# Side-chain changes in a nanobody against a nucleotidyl transferase domain

The starting design is a 126-residue nanobody (VHH), modelled against a helical face of a polymerase nucleotidyl transferase domain-containing protein from Bacteroidota. All structures and outcomes here come from computed predictions of the interface, not from measured affinities.

Target sequence: MKLNKPQIIDKIIKFFQKDGRIAKAWIFGSFARGDYNNYSDIDLMVKYNNPEKVSLFDFAEIAYLLEQKIKIKVDLVEEGYIKPFAWETAKNDIKLIYG

Starting nanobody: QVQLVESGGGSVQAGGSLRLSCAASGNTSNIYLMGWFRQAPGKEREGVAALFIKYGATYYADSVKGRFTVSLDNAKNTVYLQMNSLKPEDTALYYCAAKSIIDYDDDGDPELEEYWGQGTQVTVSA

Backbone model:
Amino acid sequence: MKLNKPQIIDKIIKFFQKDGRIAKAWIFGSFARGDYNNYSDIDLMVKYNNPEKVSLFDFAEIAYLLEQKIKIKVDLVEEGYIKPFAWETAKNDIKLIYG
Amino acid sequence: QVQLVESGGGSVQAGGSLRLSCAASGNTSNIYLMGWFRQAPGKEREGVAALFIKYGATYYADSVKGRFTVSLDNAKNTVYLQMNSLKPEDTALYYCAAKSIIDYDDDGDPELEEYWGQGTQVTVSA
Repeated sequence: MKLNKPQIIDKIIKFFQKDGRIAKAWIFGSFARGDYNNYSDIDLMVKYNNPEKVSLFDFAEIAYLLEQKIKIKVDLVEEGYIKPFAWETAKNDIKLIYG
Repeated sequence: QVQLVESGGGSVQAGGSLRLSCAASGNTSNIYLMGWFRQAPGKEREGVAALFIKYGATYYADSVKGRFTVSLDNAKNTVYLQMNSLKPEDTALYYCAAKSIIDYDDDGDPELEEYWGQGTQVTVSA
């Protein structure tokens, strides 16, 4: 059974609202295109409210807690850290969902 | 509901090693993160090392990478910090910390609780 994309996106949005560390978030990759399956990670790009105060501990914790809520593996990347060749593909799929 | 007790602090000359221990007791089954923080006089408390229990992933501050190792003994509910090649700037009060998920709210968001130990002093002389 294919995952319910609108419900998952709503859960992600509400998580970021409550968590407070994220200013903007985008989906990309297979989840954004709609060609994902039950084993697909959700690719998220994020912009932090205070990027200079975000440690590697915060980044890993955000991904972990979001996964606990939505029960789907999350691949987080910070805005500006997507490699150029990956960005050329992602920029065509990417969709703002929060912020 | 969770108690953390640190041990293993002390004084050592630069280049030496110490191993800190943090024993967790109480309701430990929902701990997802354990780690070490430190605070030197006149400085803000900073994260040193962390271990995510479920995945076994470890993270380190840049200042300690390659010198410090965090590990977990599940049988003893104890996290360790092996500190090698110690420098005078490592002198600080070292705290163990743990985070647990204690519940989920109506929207399914995890509700968190944070626990801290009393701290153990590490002093590194030149």

Residues are numbered sequentially along each chain, not by an antibody scheme. In CDR1, Tyr32 hydrogen-bonds to target Glu61 and rests against Tyr64 and Leu65. In CDR2, Ala50, Phe52, Tyr55 and Tyr59 cover the target's Leu56, Phe57, Ala60, Glu61 and Tyr64. In CDR3, Ile101, Pro110 and Leu112 gather around target Leu65, while Lys99, Asp105 and Asp109 form salt bridges with target Glu61, Lys18 and Lys69, respectively.

Each mutant changes the binder and is compared with the template, the best design up to that point.

## 1. Leu33 to Arg, Ala50 to Trp, Asp109 to Trp

This mutant is far less likely to bind, by the model, and has no reliable pose. In the template, Leu33 only grazes target Glu61, Ala50 lies against Phe57, and Asp109 pairs with Lys69. Added bulk or the lost acid could be responsible, but the changes cannot be separated.

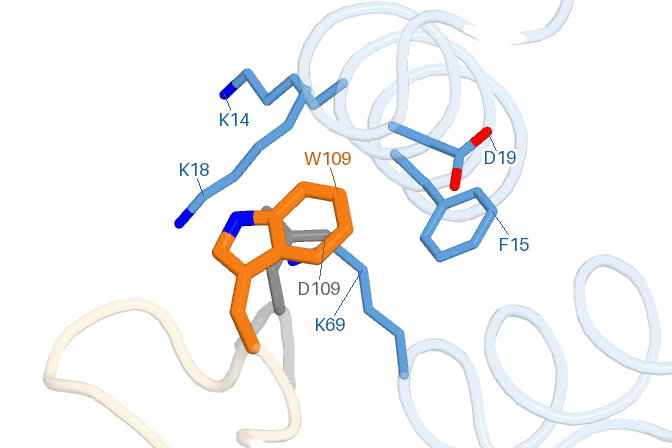
Asp109 to Trp near target Lys18 and Lys69, with the old side chain gray, the new one orange and target residues blue. Here and below, any dashes link polar atoms that lie close in one sampled model; the text counts only contacts that most of the models share.

## 2. Tyr32 to Phe

Predicted affinity is essentially unchanged, and the template stays. Without the hydroxyl, residue 32 loses its hydrogen bond to target Glu61 and keeps only Tyr64 as a partner. The pose shifts, bringing binder Leu33 onto target Phe57 and Ala60, which may offset the loss.

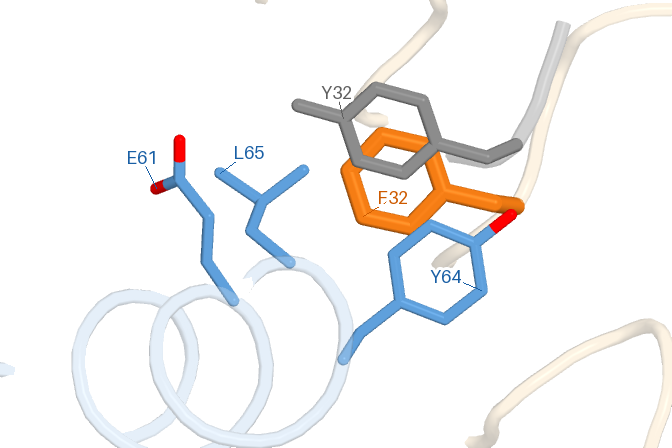
Tyr32 to Phe, with target Glu61, Tyr64 and Leu65.

## 3. Lys99 to Tyr

The modelled interaction gets weaker. Lysine forms a salt bridge with target Glu61, whereas the neutral tyrosine hardly reaches it. Binder Leu33 and Phe37 gain contact with target Phe57, but this apparently does not make up for the missing charge pair.

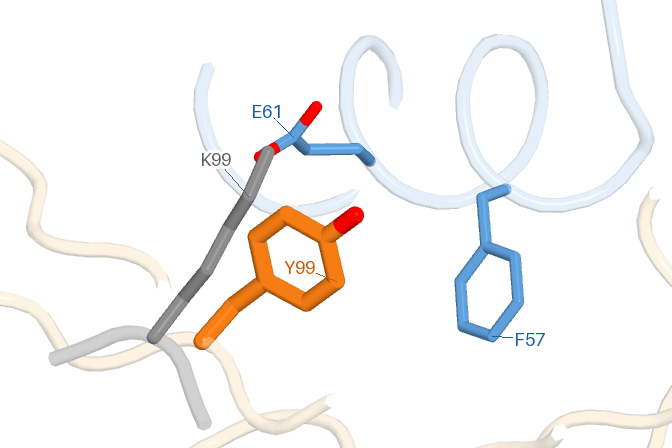
Lys99 to Tyr, with target Phe57 and Glu61.

## 4. Leu33 to Met, Tyr59 to Phe

The mutant is predicted to bind better and becomes the template. The flexible Met33 reaches target Phe57, where leucine had only brushed Glu61. Binder Phe59 gives up Phe57 but stays on target Leu56 and Ala60. Both side chains plausibly suit this nonpolar patch, though neither can be credited alone.

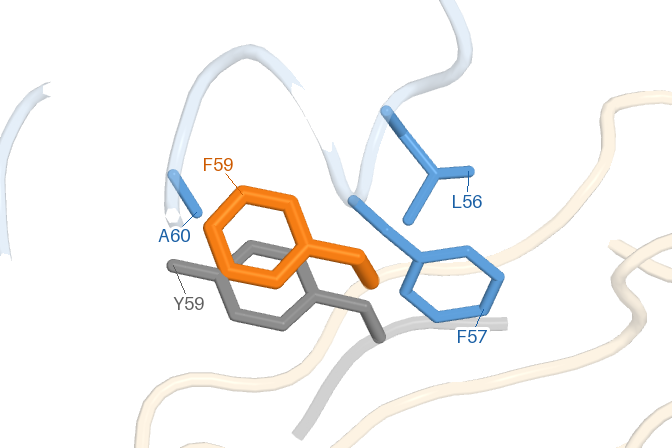
Tyr59 to Phe, with target Leu56, Phe57 and Ala60.

## 5. Phe52 to Ile

Predicted affinity decreases. The phenyl ring spans target Ala60, Glu61 and Tyr64, while the smaller isoleucine meets only Tyr64. Binder Tyr55 moves onto Tyr64 and Ile101 leaves target Gln68. In this setting, the reduced coverage seems to go uncompensated.

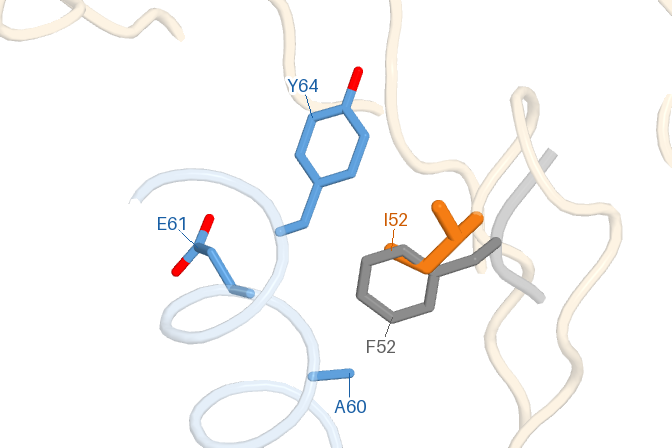
Phe52 to Ile, with target Ala60, Glu61 and Tyr64.

## 6. Pro110 to Phe

This mutant is predicted to bind more weakly. Phenylalanine keeps proline's contact with target Leu65 and extends to Lys69. However, binder Asp105 loses its salt bridge to target Lys18, and Asp109 no longer lies against Lys18 or Lys69. The ring may unsettle this acidic stretch of CDR3.

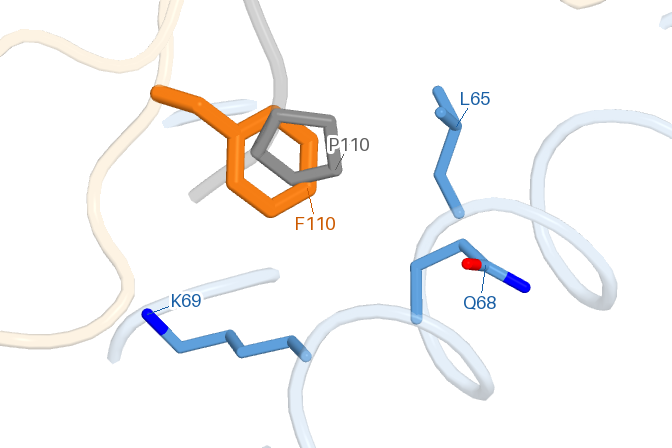
Pro110 to Phe, with target Leu65, Gln68 and Lys69.

## 7. Tyr32 to Trp, Phe52 to Met, Phe59 to Leu

The model rates this mutant less likely to bind. Trp32 gains target Ala60 but loses Leu65 and the hydrogen bond to Glu61. Met52 retains only Tyr64, and Leu59 trades Leu56 and Ala60 for the target's own Phe59. Binder Ile101 also leaves target Leu65 and Gln68. Poorer coverage of the helix is a possible cause, with no single change isolated.

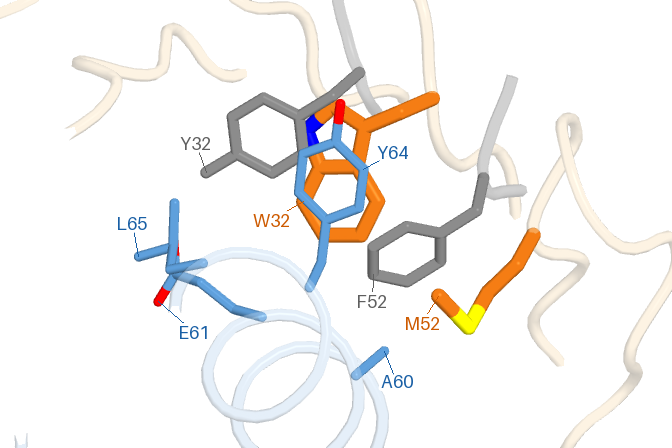
Tyr32 to Trp and Phe52 to Met, with target Ala60, Glu61, Tyr64 and Leu65.

## 8. Ile101 to Asn

Predicted affinity decreases sharply, and the model cannot place the binder with confidence. Isoleucine sits against target Leu65 and Gln68. A polar amide is probably a poor partner for the leucine, suggesting that this template depends on nonpolar contact here.

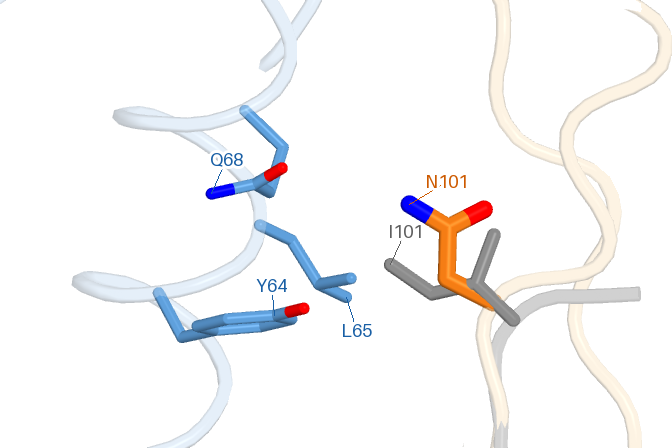
Ile101 to Asn, with target Tyr64, Leu65 and Gln68.

## 9. Met33 to His, Phe52 to Leu, Lys99 to Tyr

The mutant is predicted to bind much worse, with no dependable pose. It replaces the methionine on target Phe57, the ring over Ala60, Glu61 and Tyr64, and the charge paired with Glu61. Lys99 to Tyr was already unfavorable alone, but its share here is unknown.

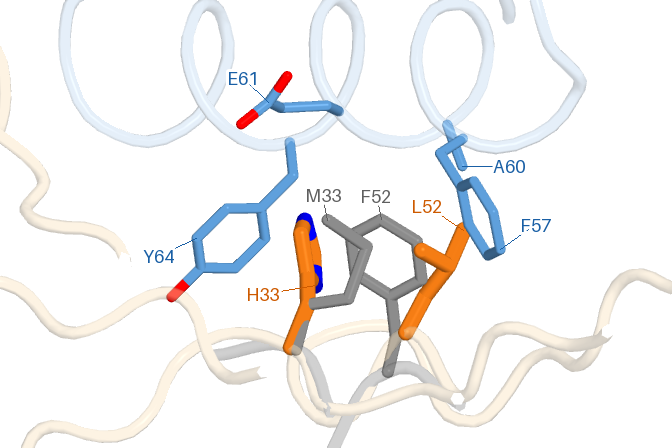
Phe52 to Leu and Met33 to His, laid onto the template's pose, with target Phe57, Ala60, Glu61 and Tyr64.

## 10. Gly108 to Leu

Binding becomes far less likely, by the model, and no convincing pose emerges. Gly108 scarcely touches target Lys69, so contacts do not explain the result. Glycine permits backbone angles that leucine disfavors, and the loop may need them to present its aspartates.

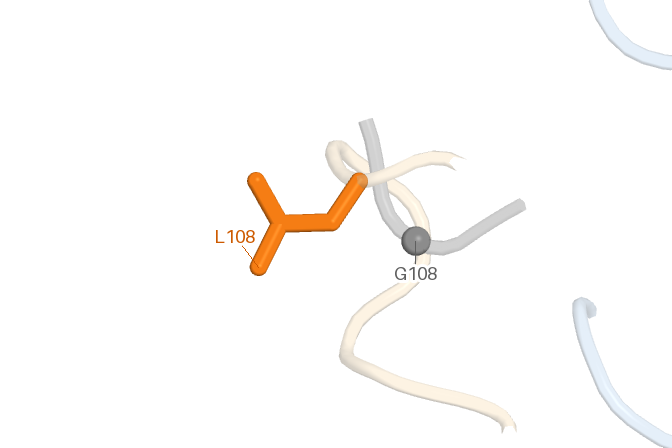
Gly108 to Leu, laid onto the template's pose, with no target residue close enough to be drawn.

## 11. Phe52 to Ile, Tyr55 to Ser, Lys99 to Arg

The modelled interaction gets stronger, and this mutant becomes the template. Arg99 keeps the salt bridge to target Glu61, adds one to Asp58 and lies against Phe57, despite approaching the like-charged Arg21. Ile52 again meets only Tyr64. Binder Ser55 makes no steady contact, where tyrosine had grazed Glu67.

The pose shifts: binder Phe37, Ala50 and Phe59 gain target Ser55, Leu56 and Phe59, respectively, while Tyr32 and Ile101 leave Leu65. Arginine's broad, charged group plausibly suits the neighboring acids, but it is not tested alone. Since Phe52 to Ile was unfavorable by itself, its accompanying changes evidently matter.

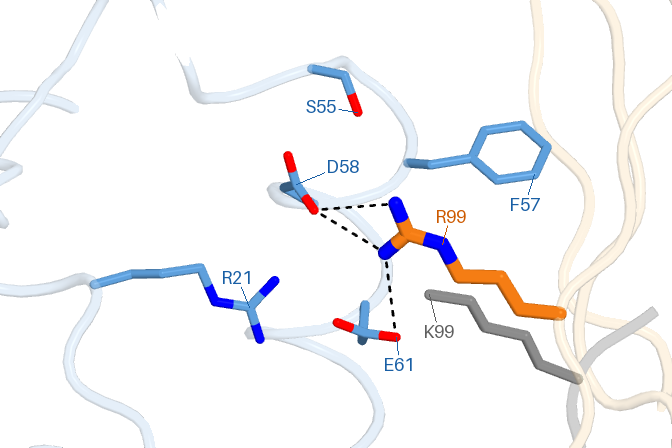
Lys99 to Arg, with target Arg21, Ser55, Phe57, Asp58 and Glu61.

## 12. Met34 to Gly

The mutant is predicted to bind about as well as the template, which is retained. Both residues make only marginal contact with target Phe57, so this side chain seems to contribute little directly to the interface.

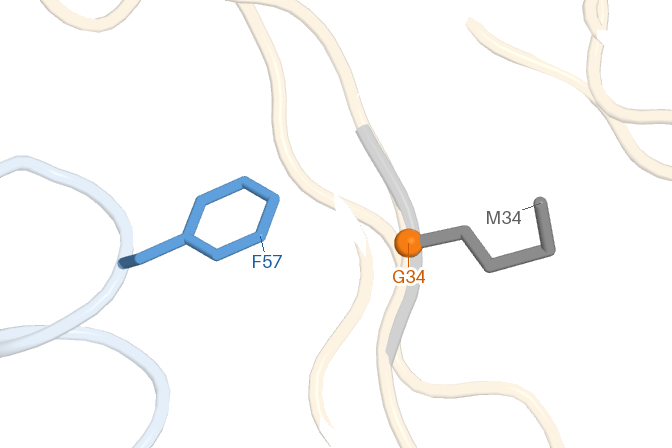
Met34 to Gly, with target Phe57.

## 13. Pro110 to Trp

Predicted affinity holds roughly level, and the change is not kept. Tryptophan adds target Phe15 and Lys69 to the Leu65 contact, and binder Asp103 pairs with Lys69. Meanwhile, Asp105 and Asp107 lose their salt bridges to target Lys18. As with phenylalanine, a ring here appears to gain surface at the expense of Lys18 pairing, this time in an even trade.

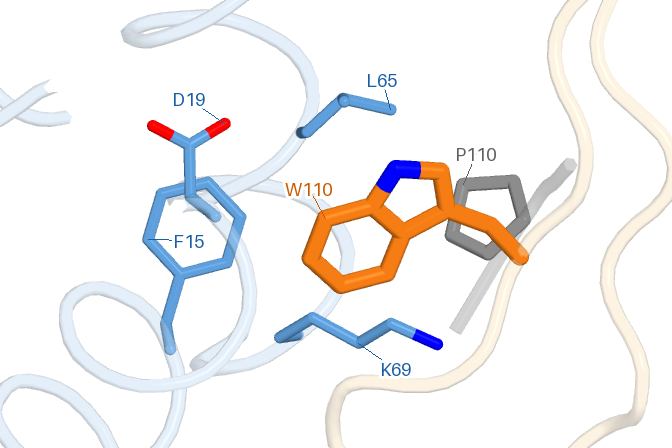
Pro110 to Trp, with target Phe15, Asp19, Leu65 and Lys69.

## 14. Arg99 to Tyr

This mutant is predicted to bind far more weakly. Tyrosine still touches target Phe57 but cannot form the salt bridges to Asp58 and Glu61. Binder Ala50 and Ala97 also come off target Leu56 and Phe57. Together with Lys99 to Tyr, this points to positive charge as the key property at position 99.

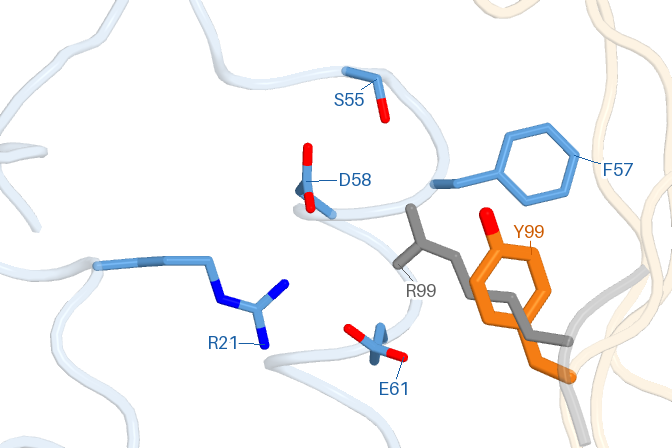
Arg99 to Tyr, with target Arg21, Ser55, Phe57, Asp58 and Glu61.

## 15. Tyr32 to Phe

Predicted affinity increases, and the change is carried forward. The hydrogen bond to target Glu61 gives way to packing against that residue, Tyr64 contact persists, and binder Met33 also reaches Glu61. The same change was neutral in the starting design. With Arg99 now engaging Glu61, the hydroxyl may be dispensable and a closer fit more useful.

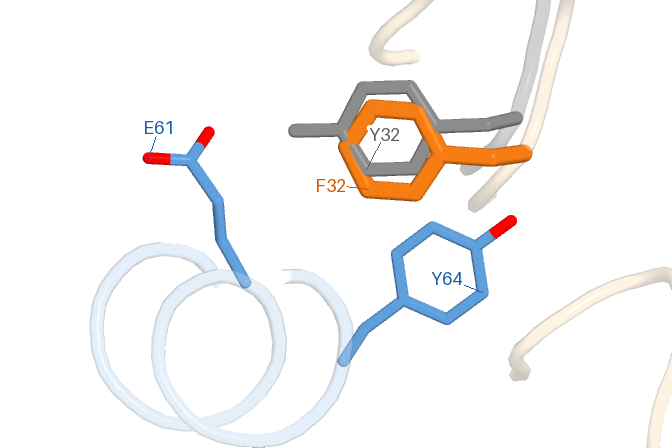
Tyr32 to Phe, with target Glu61 and Tyr64.

## 16. Gly35 to Ala, Asp109 to Lys

The modelled interaction gets much weaker. Ala35 makes fuller contact with target Phe57 than glycine does, but binder Ala50 loses that contact and Arg99 loses its bridge to Asp58. Lys109 only skims target Lys18, where aspartate had paired with Lys18 and Lys69. Charge reversal beside these lysines is a likely cause, although crowding by Ala35 may contribute.

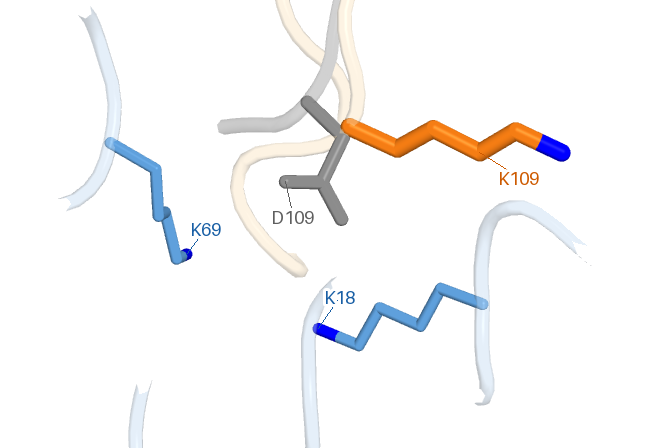
Asp109 to Lys, with target Lys18 and Lys69.

## 17. Ala98 to Ile

The mutant is predicted to bind more tightly and becomes the template. Isoleucine, like alanine, is only at the fringe of target Phe57. Elsewhere, binder Phe32 gains target Leu65 and Asp109 lies less closely against Lys18. Direct contacts do not explain the gain, which may reflect altered support at the base of CDR3.

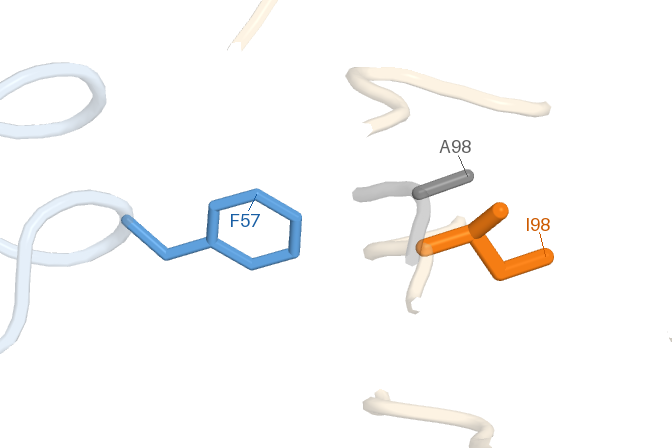
Ala98 to Ile, with target Phe57.

## Final design

Mutant 17 is the best design overall. It is predicted to bind far better than the start, with a confidently modelled interface. It carries Tyr32 to Phe, Leu33 to Met, Phe52 to Ile, Tyr55 to Ser, Tyr59 to Phe, Ala98 to Ile and Lys99 to Arg.

Final nanobody: QVQLVESGGGSVQAGGSLRLSCAASGNTSNIFMMGWFRQAPGKEREGVAALIIKSGATFYADSVKGRFTVSLDNAKNTVYLQMNSLKPEDTALYYCAIRSIIDYDDDGDPELEEYWGQGTQVTVSA

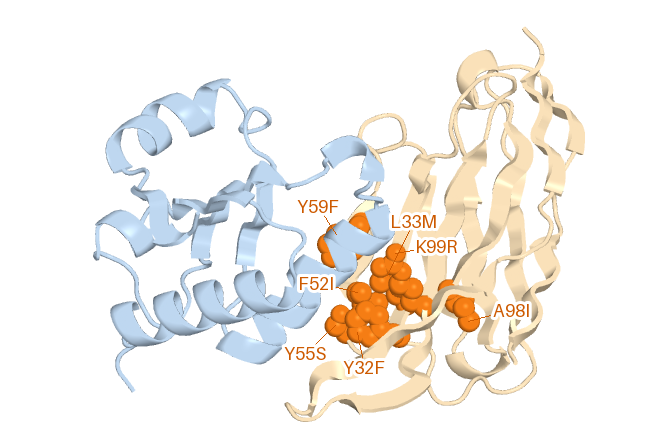
The final complex, with the target pale blue, the binder pale orange and side chains that differ from the start as orange spheres.

## What this target wants from a binder

The predictions favor nonpolar cover along the target helix. Binder Met33, Phe37, Ala50 and Ala97 surround target Phe57, and binder Phe59 covers Leu56, Ala60 and Ala63. Binder Phe32 spans target Glu61, Tyr64 and Leu65, with Ile52 and Ser55 also on Tyr64 and Pro110 on Leu65.

They also favor matched charges: a positive residue at binder position 99, arginine in the best design, facing target Asp58 and Glu61, and aspartates at 105, 107 and 109 facing Lys18 and Lys69. Isoleucine is preferred to alanine at 98, apparently for indirect reasons.

The model disfavors tyrosine at 99, asparagine at 101 and leucine at 108, and rings at 110 bring no net gain. Replacing Asp109 looks risky, though it is tested only alongside other changes. Preferences at 32 and 52 depend on the surrounding design and are worth rechecking whenever the pose moves.